Biochemist: The target is TusC, a sulfurtransferase complex subunit from Moraxellaceae, and the binder is a 121-residue nanobody.

Target sequence: MVKSILVIFSQGAGTGQTLLEALSATMVLATFGLNVKVCLLNEAISLLQAPIRSSTPDYQQPFKSAYAMLESFEFYDLLPIWVCQNQQAQLQHFSSSIEHELVDLDPALLSQFDQVLYW

Starting nanobody: EVQLVESGGGLVQPGGSLRLSCAASGRTSSVDAYGWFRQAPGKGRELVASIFLFGDIIYYPDSVEGRFTISRDNAKRMVYLQMNSLRAEDTAVYYCAAVGYDLDYGTLYYWGQGTQVTVSS

Structure prediction before any mutation:
């Protein structure tokens, strides 16, 4: 029986290493043949912003590392990333190459998943 | 690097039970999931149970669901597989695996050396 899981991120990259660990765990979930969908809410939509080029090493810029992981999502069948319709205006300020889709995250949609995980 | 050592394999009659143990050591903080896989002679390695450290997610394929139970003891860094109602088709070498993600290399698996389980009347 295939389990379906919705993973919701609501925190931005300010959490640093914890965010990277959550992204790692999400990619591993997808590896095991589970049906995994990712949704970004609130501050987490900022993860879609492509980083500005810098001489600072990547390990000192968590947003750049998180964006690189999101770019890898295509190899884990995790795209498109869902973003709530009500944040469309905020999303227009971002420059991103990562495939995403606007959704209405309502109770009917949530009920279609066996589990919903929040970060 | 993560090292895994399995134990608890052996000979058991059909309908019997066996508990496998897996001791994990090394850099286990990078592990996202543990799993048990098995490989019968002439067959590929197949997943029989997994436990994801995120969200208490546990997965079993249909062939073992209801009969096998994976569990973990974080303090002891142990992973267990309780196997009940064993059948001849469960005969295999059982491997413990630790699974993580690396930004440069993708999904990484670490394997133990395996423990033989034989179900024979």

Where is the site?

Structural biologist: It is a largely hydrophobic surface: a target helix bearing S24, A25, V28, L29 and F32, flanked by strand residues I5 and L117 on one side and helical M69 and Y76 on the other. Numbering is sequential along each chain, without an antibody scheme. All structures and outcomes here are computed, not measured.

Biochemist: The first trial is Y101→A, in the binder's CDR3. Is it deleterious to binding?

Structural biologist: Yes, severely so in the prediction. Y101 lies against the target's S24, M27, M69 and Y76 and hydrogen-bonds to S72. With alanine, no reliable complex emerges, probably because a methyl group cannot fill that space. The parent sequence, our best so far, stays.

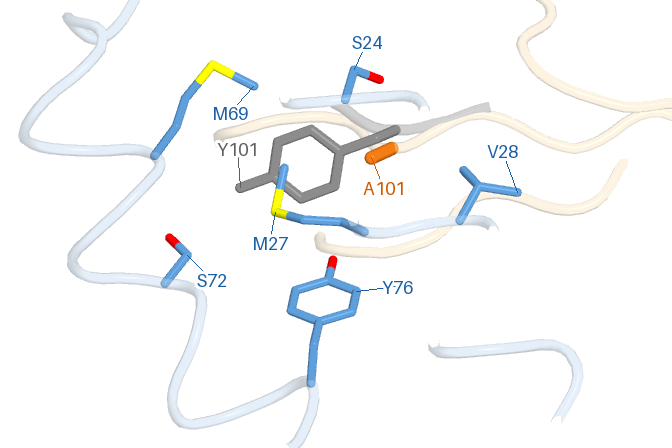
Y101→A near target S24, M27, M69 and Y76, with the old side chain gray, the new one orange and target residues blue. These views use one predicted model apiece and draw its polar contacts as dashes; the description keeps to bonds found in a majority of the models.

Biochemist: Any binding benefit from F54→Y with G55→D, in CDR2?

Structural biologist: No predicted benefit and no harm, so neither is kept. F54 contacts target V7, A25, L117 and W119; tyrosine retains A25 and W119 and exchanges the rest for A22. Position 55 only grazes target L117 either way, and binder I58 loses its backbone hydrogen bond to target K3.

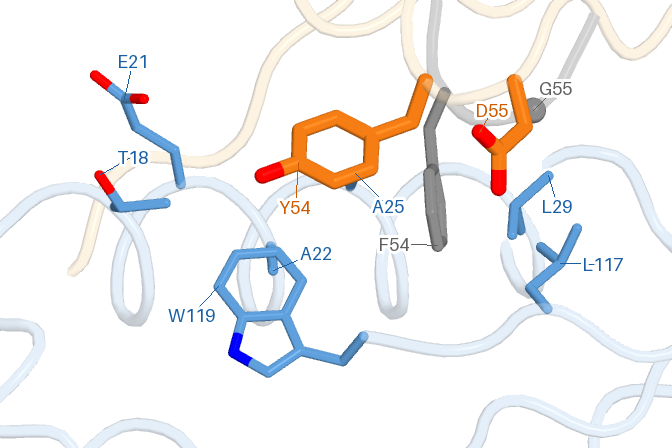
F54→Y and G55→D near target A22, A25, L117 and W119.

Biochemist: A colleague thinks A33→D with F54→L binds more poorly than the parent sequence. Is that true?

Structural biologist: The prediction agrees, by a wide margin, and the pair is dropped. No dependable pose results. A33, in CDR1, sits at the edge of target V28 and F32, where a carboxylate could be costly to bury, but this trial alone cannot separate the edits.

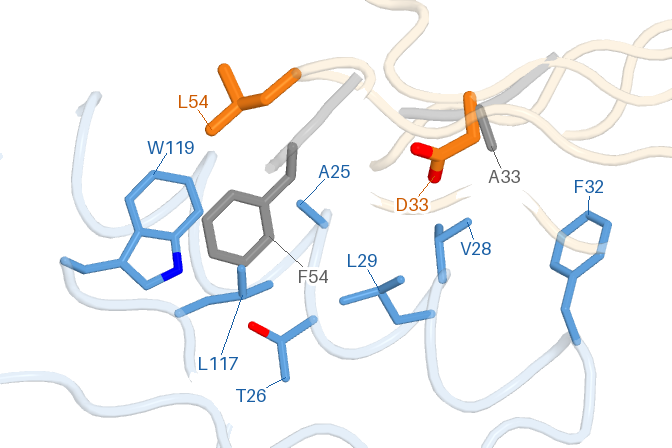
A33→D and F54→L laid onto the earlier pose, near target A25, V28, F32 and W119.

Biochemist: For F54→L with Y101→W, is binding stronger or weaker?

Structural biologist: Stronger, as predicted, and both enter the parent sequence. W101 keeps the tyrosine's packing partners, rests against target S72 and hydrogen-bonds to Y76 instead. L54 retains target A25, L117 and W119 but loses V7. The larger indole may fill its space better, though the credit is shared. Leucine's acceptability here points to A33→D as the previous trial's problem.

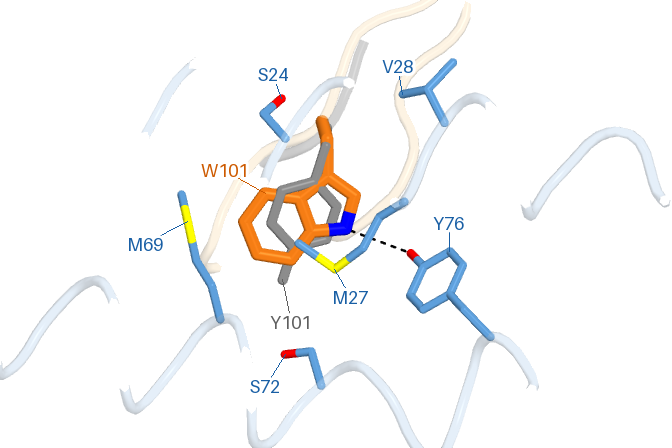
Y101→W among target S24, M27, M69, S72 and Y76.

Biochemist: Does F52→N with I57→R make the binder stick better?

Structural biologist: No, predicted binding is much worse, so the parent sequence stands. In CDR2, F52 covers target V28, L29, F32 and L34, while I57 meets I5, L29 and Q115. The variant has no convincing pose, plausibly because polar groups now face a greasy surface.

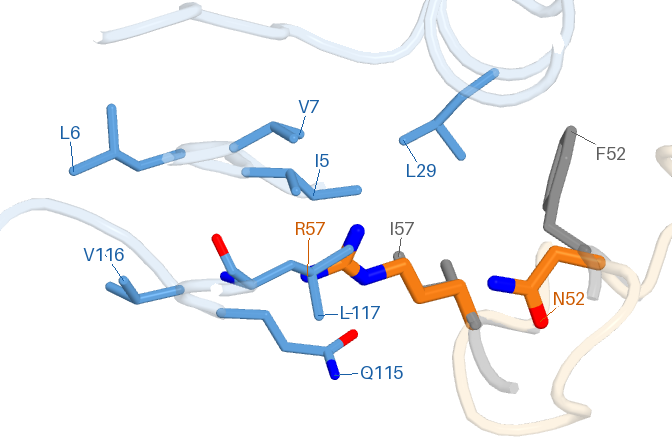
F52→N and I57→R laid onto the earlier pose, near target I5, L29, Q115 and L117.

Biochemist: Is V99→L with W101→H, both in CDR3, deleterious?

Structural biologist: Yes, heavily, by prediction, and we discard it. V99 fits against target V28 and F32, where leucine might crowd, and histidine offers the target's methionines less surface than tryptophan. With no trustworthy pose, either explanation remains possible.

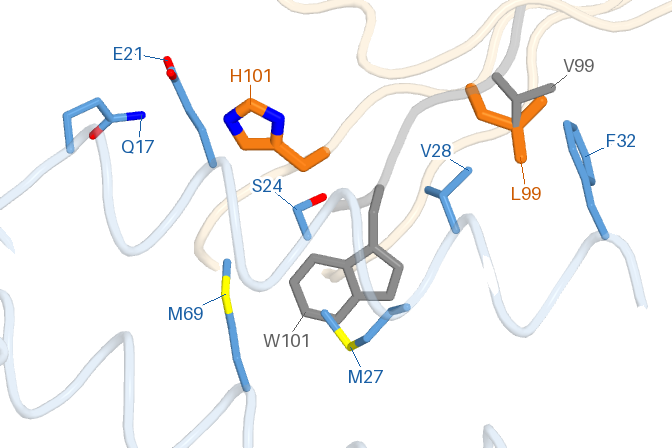
V99→L and W101→H near target M27, V28, F32 and M69.

Biochemist: Any benefit from S50→W with T107→E?

Structural biologist: None; the pair is a major predicted liability and is left behind. S50, in CDR2, touches target F32, perhaps leaving no room for an indole. T107, in CDR3, hydrogen-bonds to target T31 and Y76, an arrangement the longer, charged glutamate may not suit. No pose is reliable enough to tell.

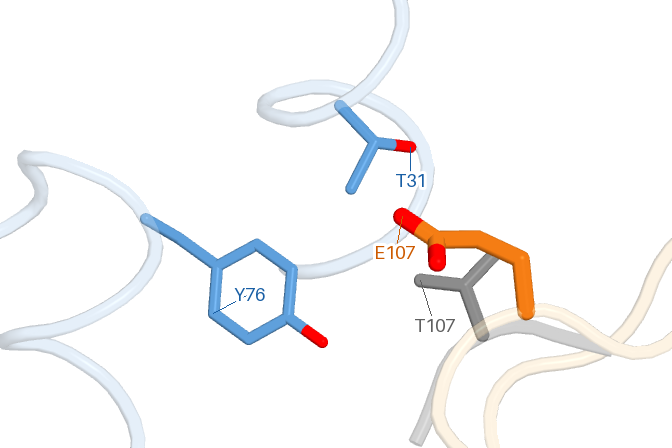
T107→E beside target T31 and Y76.

Biochemist: My colleague expects poorer binding from I57→P with Y59→E, in CDR2. Do you agree?

Structural biologist: Yes, it is predicted to be poorer and is not adopted. Y59 only brushes target L34, whereas glutamate packs there and forms a salt bridge with K3. But P57 keeps just Q115, giving up target I5 and L29, and binder T107 loses its hydrogen bonds to target Y76. The salt bridge apparently cannot compensate.

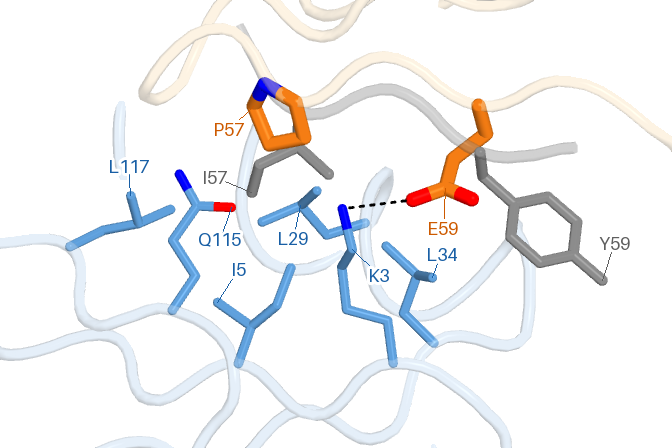
I57→P and Y59→E near target K3, I5, L29, L34 and Q115.

Biochemist: G55→S in CDR2 with Y109→G in CDR3: stronger or weaker?

Structural biologist: Far weaker in the prediction, with no credible pose, so neither stays. G55 merely skims target Q115 and L117, and Y109 skims T31 and F32. Those contacts don't explain the result; removing one glycine and introducing another might disturb the loops.

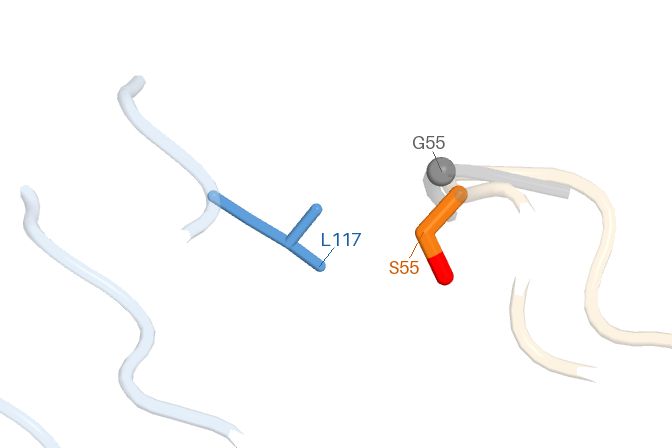
G55→S laid onto the earlier pose, beside target L117.

Biochemist: Does W101→T with G106→W, in CDR3, improve binding?

Structural biologist: No, predicted binding worsens, and the parent sequence is unchanged. T101 hydrogen-bonds to target S24 and K64 and still touches M27, but abandons M69, S72 and Y76. W106 hardly reaches Y76, just like the glycine. Binder Y105 gains contacts around target K64, yet T107 loses hydrogen bonds. Ring bulk at 106 seems no substitute for a ring at 101.

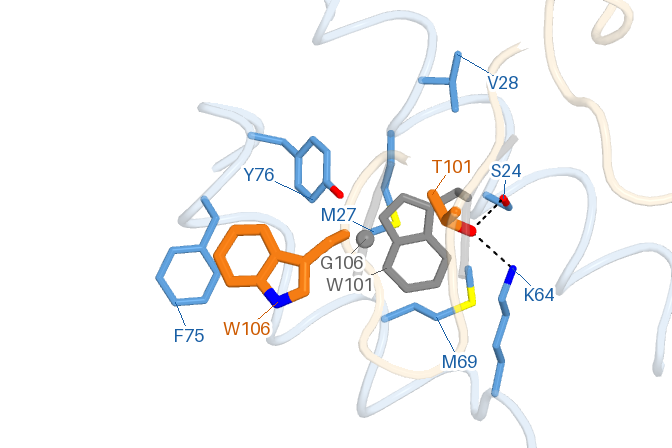
W101→T and G106→W near target S24, M27, K64 and Y76.

Biochemist: Is L53→F with Y59→P, in CDR2, deleterious?

Structural biologist: No, it brings a large predicted advantage, and both edits are carried forward. L53 has no consistent partner, while F53 lies on target E21 and A25. P59 trades a glancing contact with L34 for K3 and Q115. The pose shifts: binder F52 gains target A25 and W119 but leaves L34, A33 meets F32, and L54 leaves A25 and L117. The edits may together seat the loop better; neither is isolated.

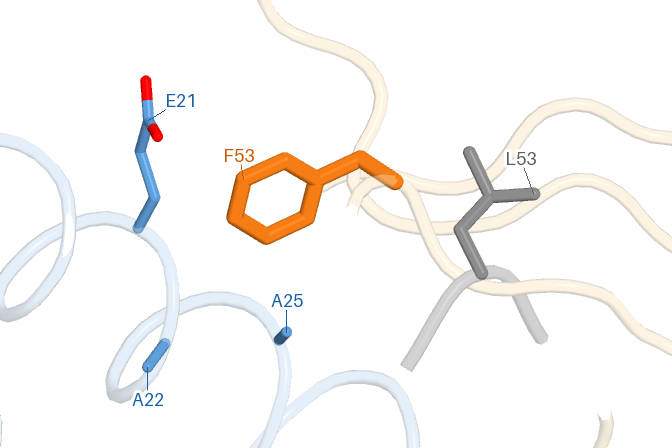
L53→F beside target E21, A22 and A25.

Biochemist: Any benefit from I58→R alone, also in CDR2?

Structural biologist: None. It is a serious predicted liability, so isoleucine stays. In the parent sequence, I58 now nestles against target I5 and L29. Arginine finds no lasting contact, the pose moves, and binder F52 loses target A25 and W119. This spot appears to need a nonpolar side chain.

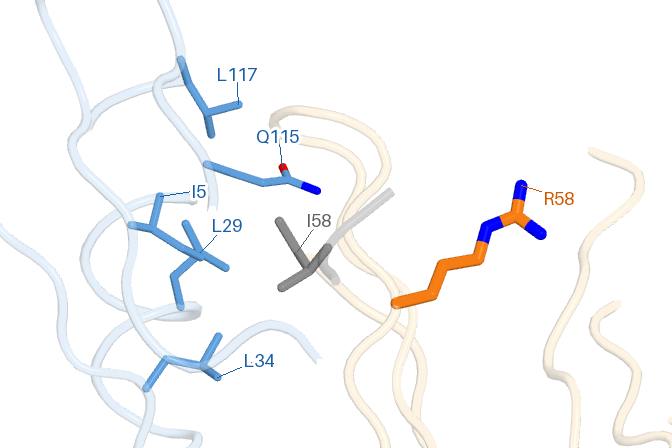
I58→R near target I5, L29 and L34.

Biochemist: Is my colleague right that F52→Y with I57→V binds more poorly?

Structural biologist: Yes, according to the prediction, and we drop it. Y52 adds a hydrogen bond to the backbone of target L29 but loses V28, and binder A33 comes off target F32. V57 preserves isoleucine's backbone hydrogen bond to target Q115. I suspect the hydroxyl fits awkwardly, though valine could contribute.

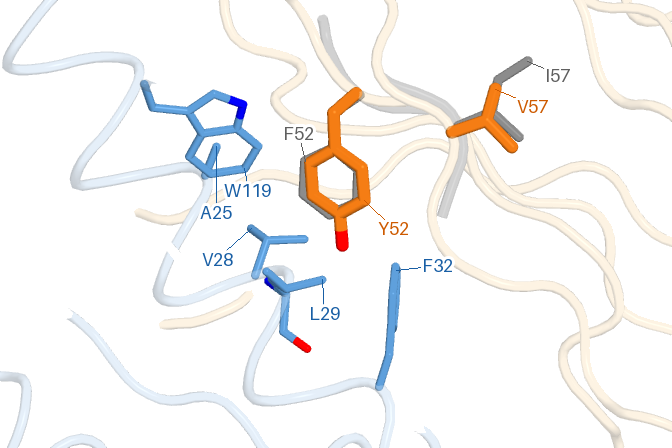
F52→Y and I57→V near target A25, V28, L29, F32 and W119.

Biochemist: T107→P: stronger or weaker?

Structural biologist: Neither; predicted binding is about equal, and threonine remains. Both residues pack against target T31, although binder A33 and S50 lose target F32. The hydroxyl at 107 seems dispensable in this pose.

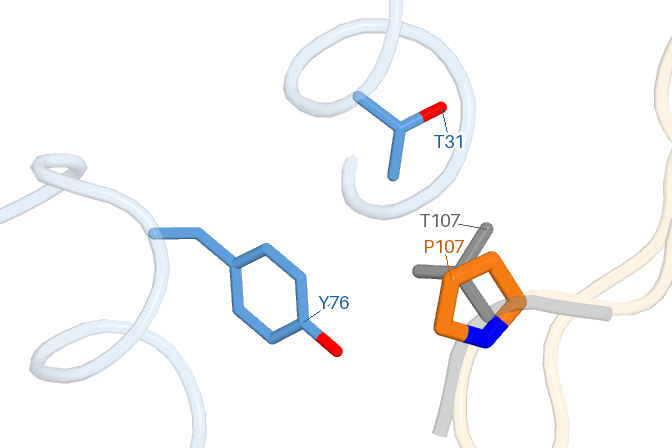
T107→P beside target T31 and Y76.

Biochemist: Does F53→W with D56→I, in CDR2, make it stick better?

Structural biologist: No, predicted binding falls sharply, and both are rejected. W53 packs on target E21 and makes a backbone hydrogen bond there, but loses A25. D56 touches target L117 and hydrogen-bonds to W119; isoleucine contacts E21 and W119 without that bond. Added hydrophobic bulk may cost a precise fit.

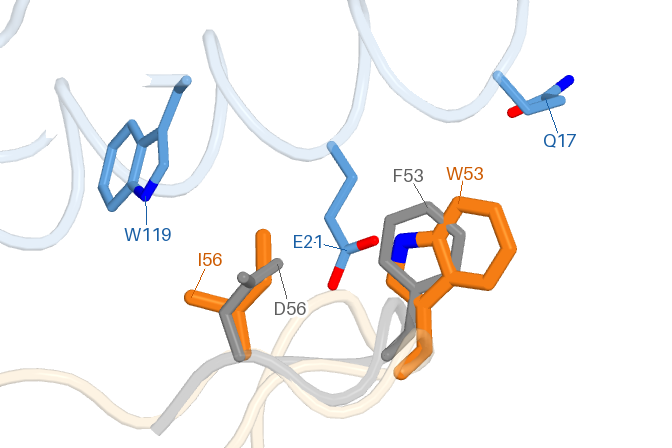
F53→W and D56→I near target Q17, E21 and W119, with the old binder laid onto the new pose.

Biochemist: Is F52→I deleterious?

Structural biologist: No, it is predicted to be advantageous and joins the parent sequence. Isoleucine keeps target A25, L29 and W119 while releasing V28 and F32, and binder P59 gains target I5. Other contacts disappear, including binder V99 with target F32, so the contacts don't fully explain the gain. A compact branched side chain may let the loop settle better.

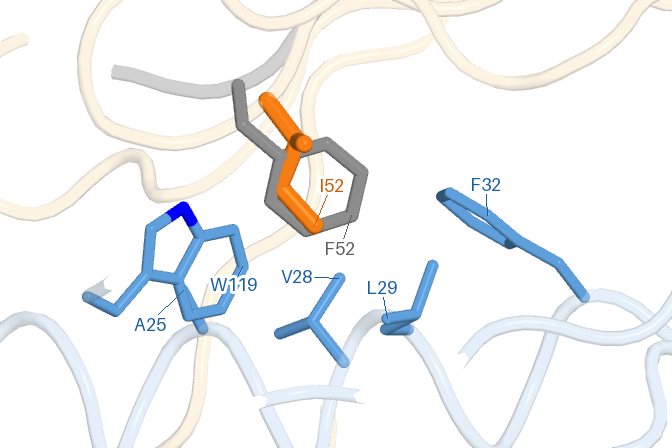
F52→I among target A25, V28, L29, F32 and W119.

Biochemist: Any benefit from L103→Y, in CDR3?

Structural biologist: No benefit and no harm are predicted, so leucine stays. L103 scarcely touches target S72, and tyrosine rests on A68 instead. That peripheral contact seems to add little.

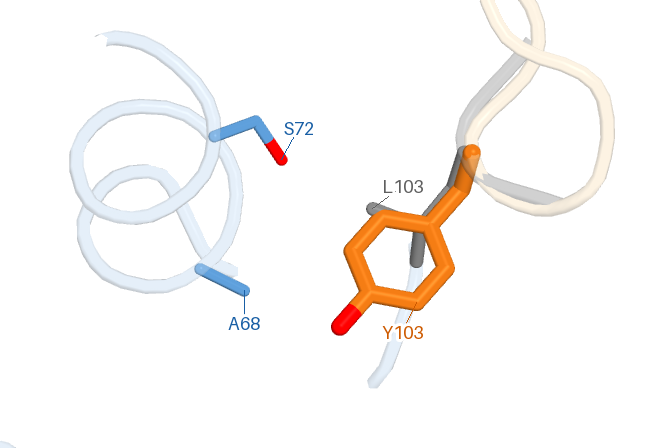
L103→Y near target A68 and S72.

Biochemist: Which design comes out best overall?

Structural biologist: The one carrying F52→I, L53→F, F54→L, Y59→P and Y101→W. It has a confidently modelled interface and is predicted to bind far better than the starting nanobody.

Final sequence: EVQLVESGGGLVQPGGSLRLSCAASGRTSSVDAYGWFRQAPGKGRELVASIIFLGDIIPYPDSVEGRFTISRDNAKRMVYLQMNSLRAEDTAVYYCAAVGWDLDYGTLYYWGQGTQVTVSS

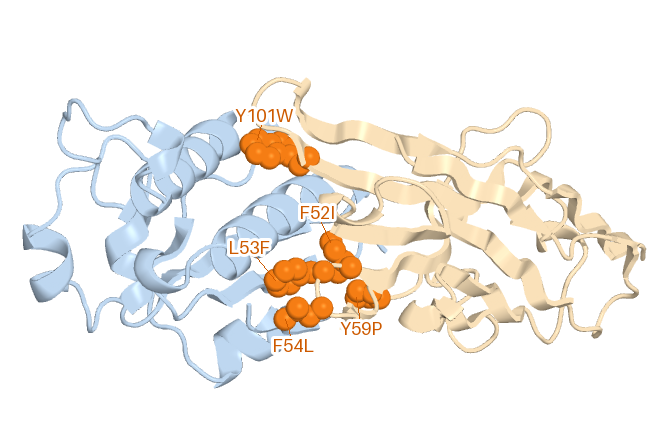
The final complex, with the target pale blue, the binder pale orange and side chains that differ from the start as orange spheres.

Biochemist: What does this target want from a binder?

Structural biologist: The predictions favor well-fitted nonpolar side chains in CDR2: isoleucine at 52 against target A25, L29 and W119, and isoleucine at 58 against I5 and L29. They favor F53 over target E21 and A25 together with P59 near K3, I5 and Q115. In CDR3, they favor a large aromatic at 101, against target M27, M69 and Y76.

Small binder residues A33, S50 and V99 line target V28 and F32. Polar contacts complete the modelled interface: binder D32 with target S24, D56 with W119, the I57 backbone with Q115, and framework D62 and E65 with K3. Binder positions 103 and 107 allow some variation.

The predictions argue against shrinking 101 or putting arginine at 58. Less certainly, since those edits come in pairs, they discourage charge at 33, polar groups at 52, and extra bulk at 50, 53 or 99. A new hydrogen bond or salt bridge appears to be a poor trade when it costs hydrophobic packing.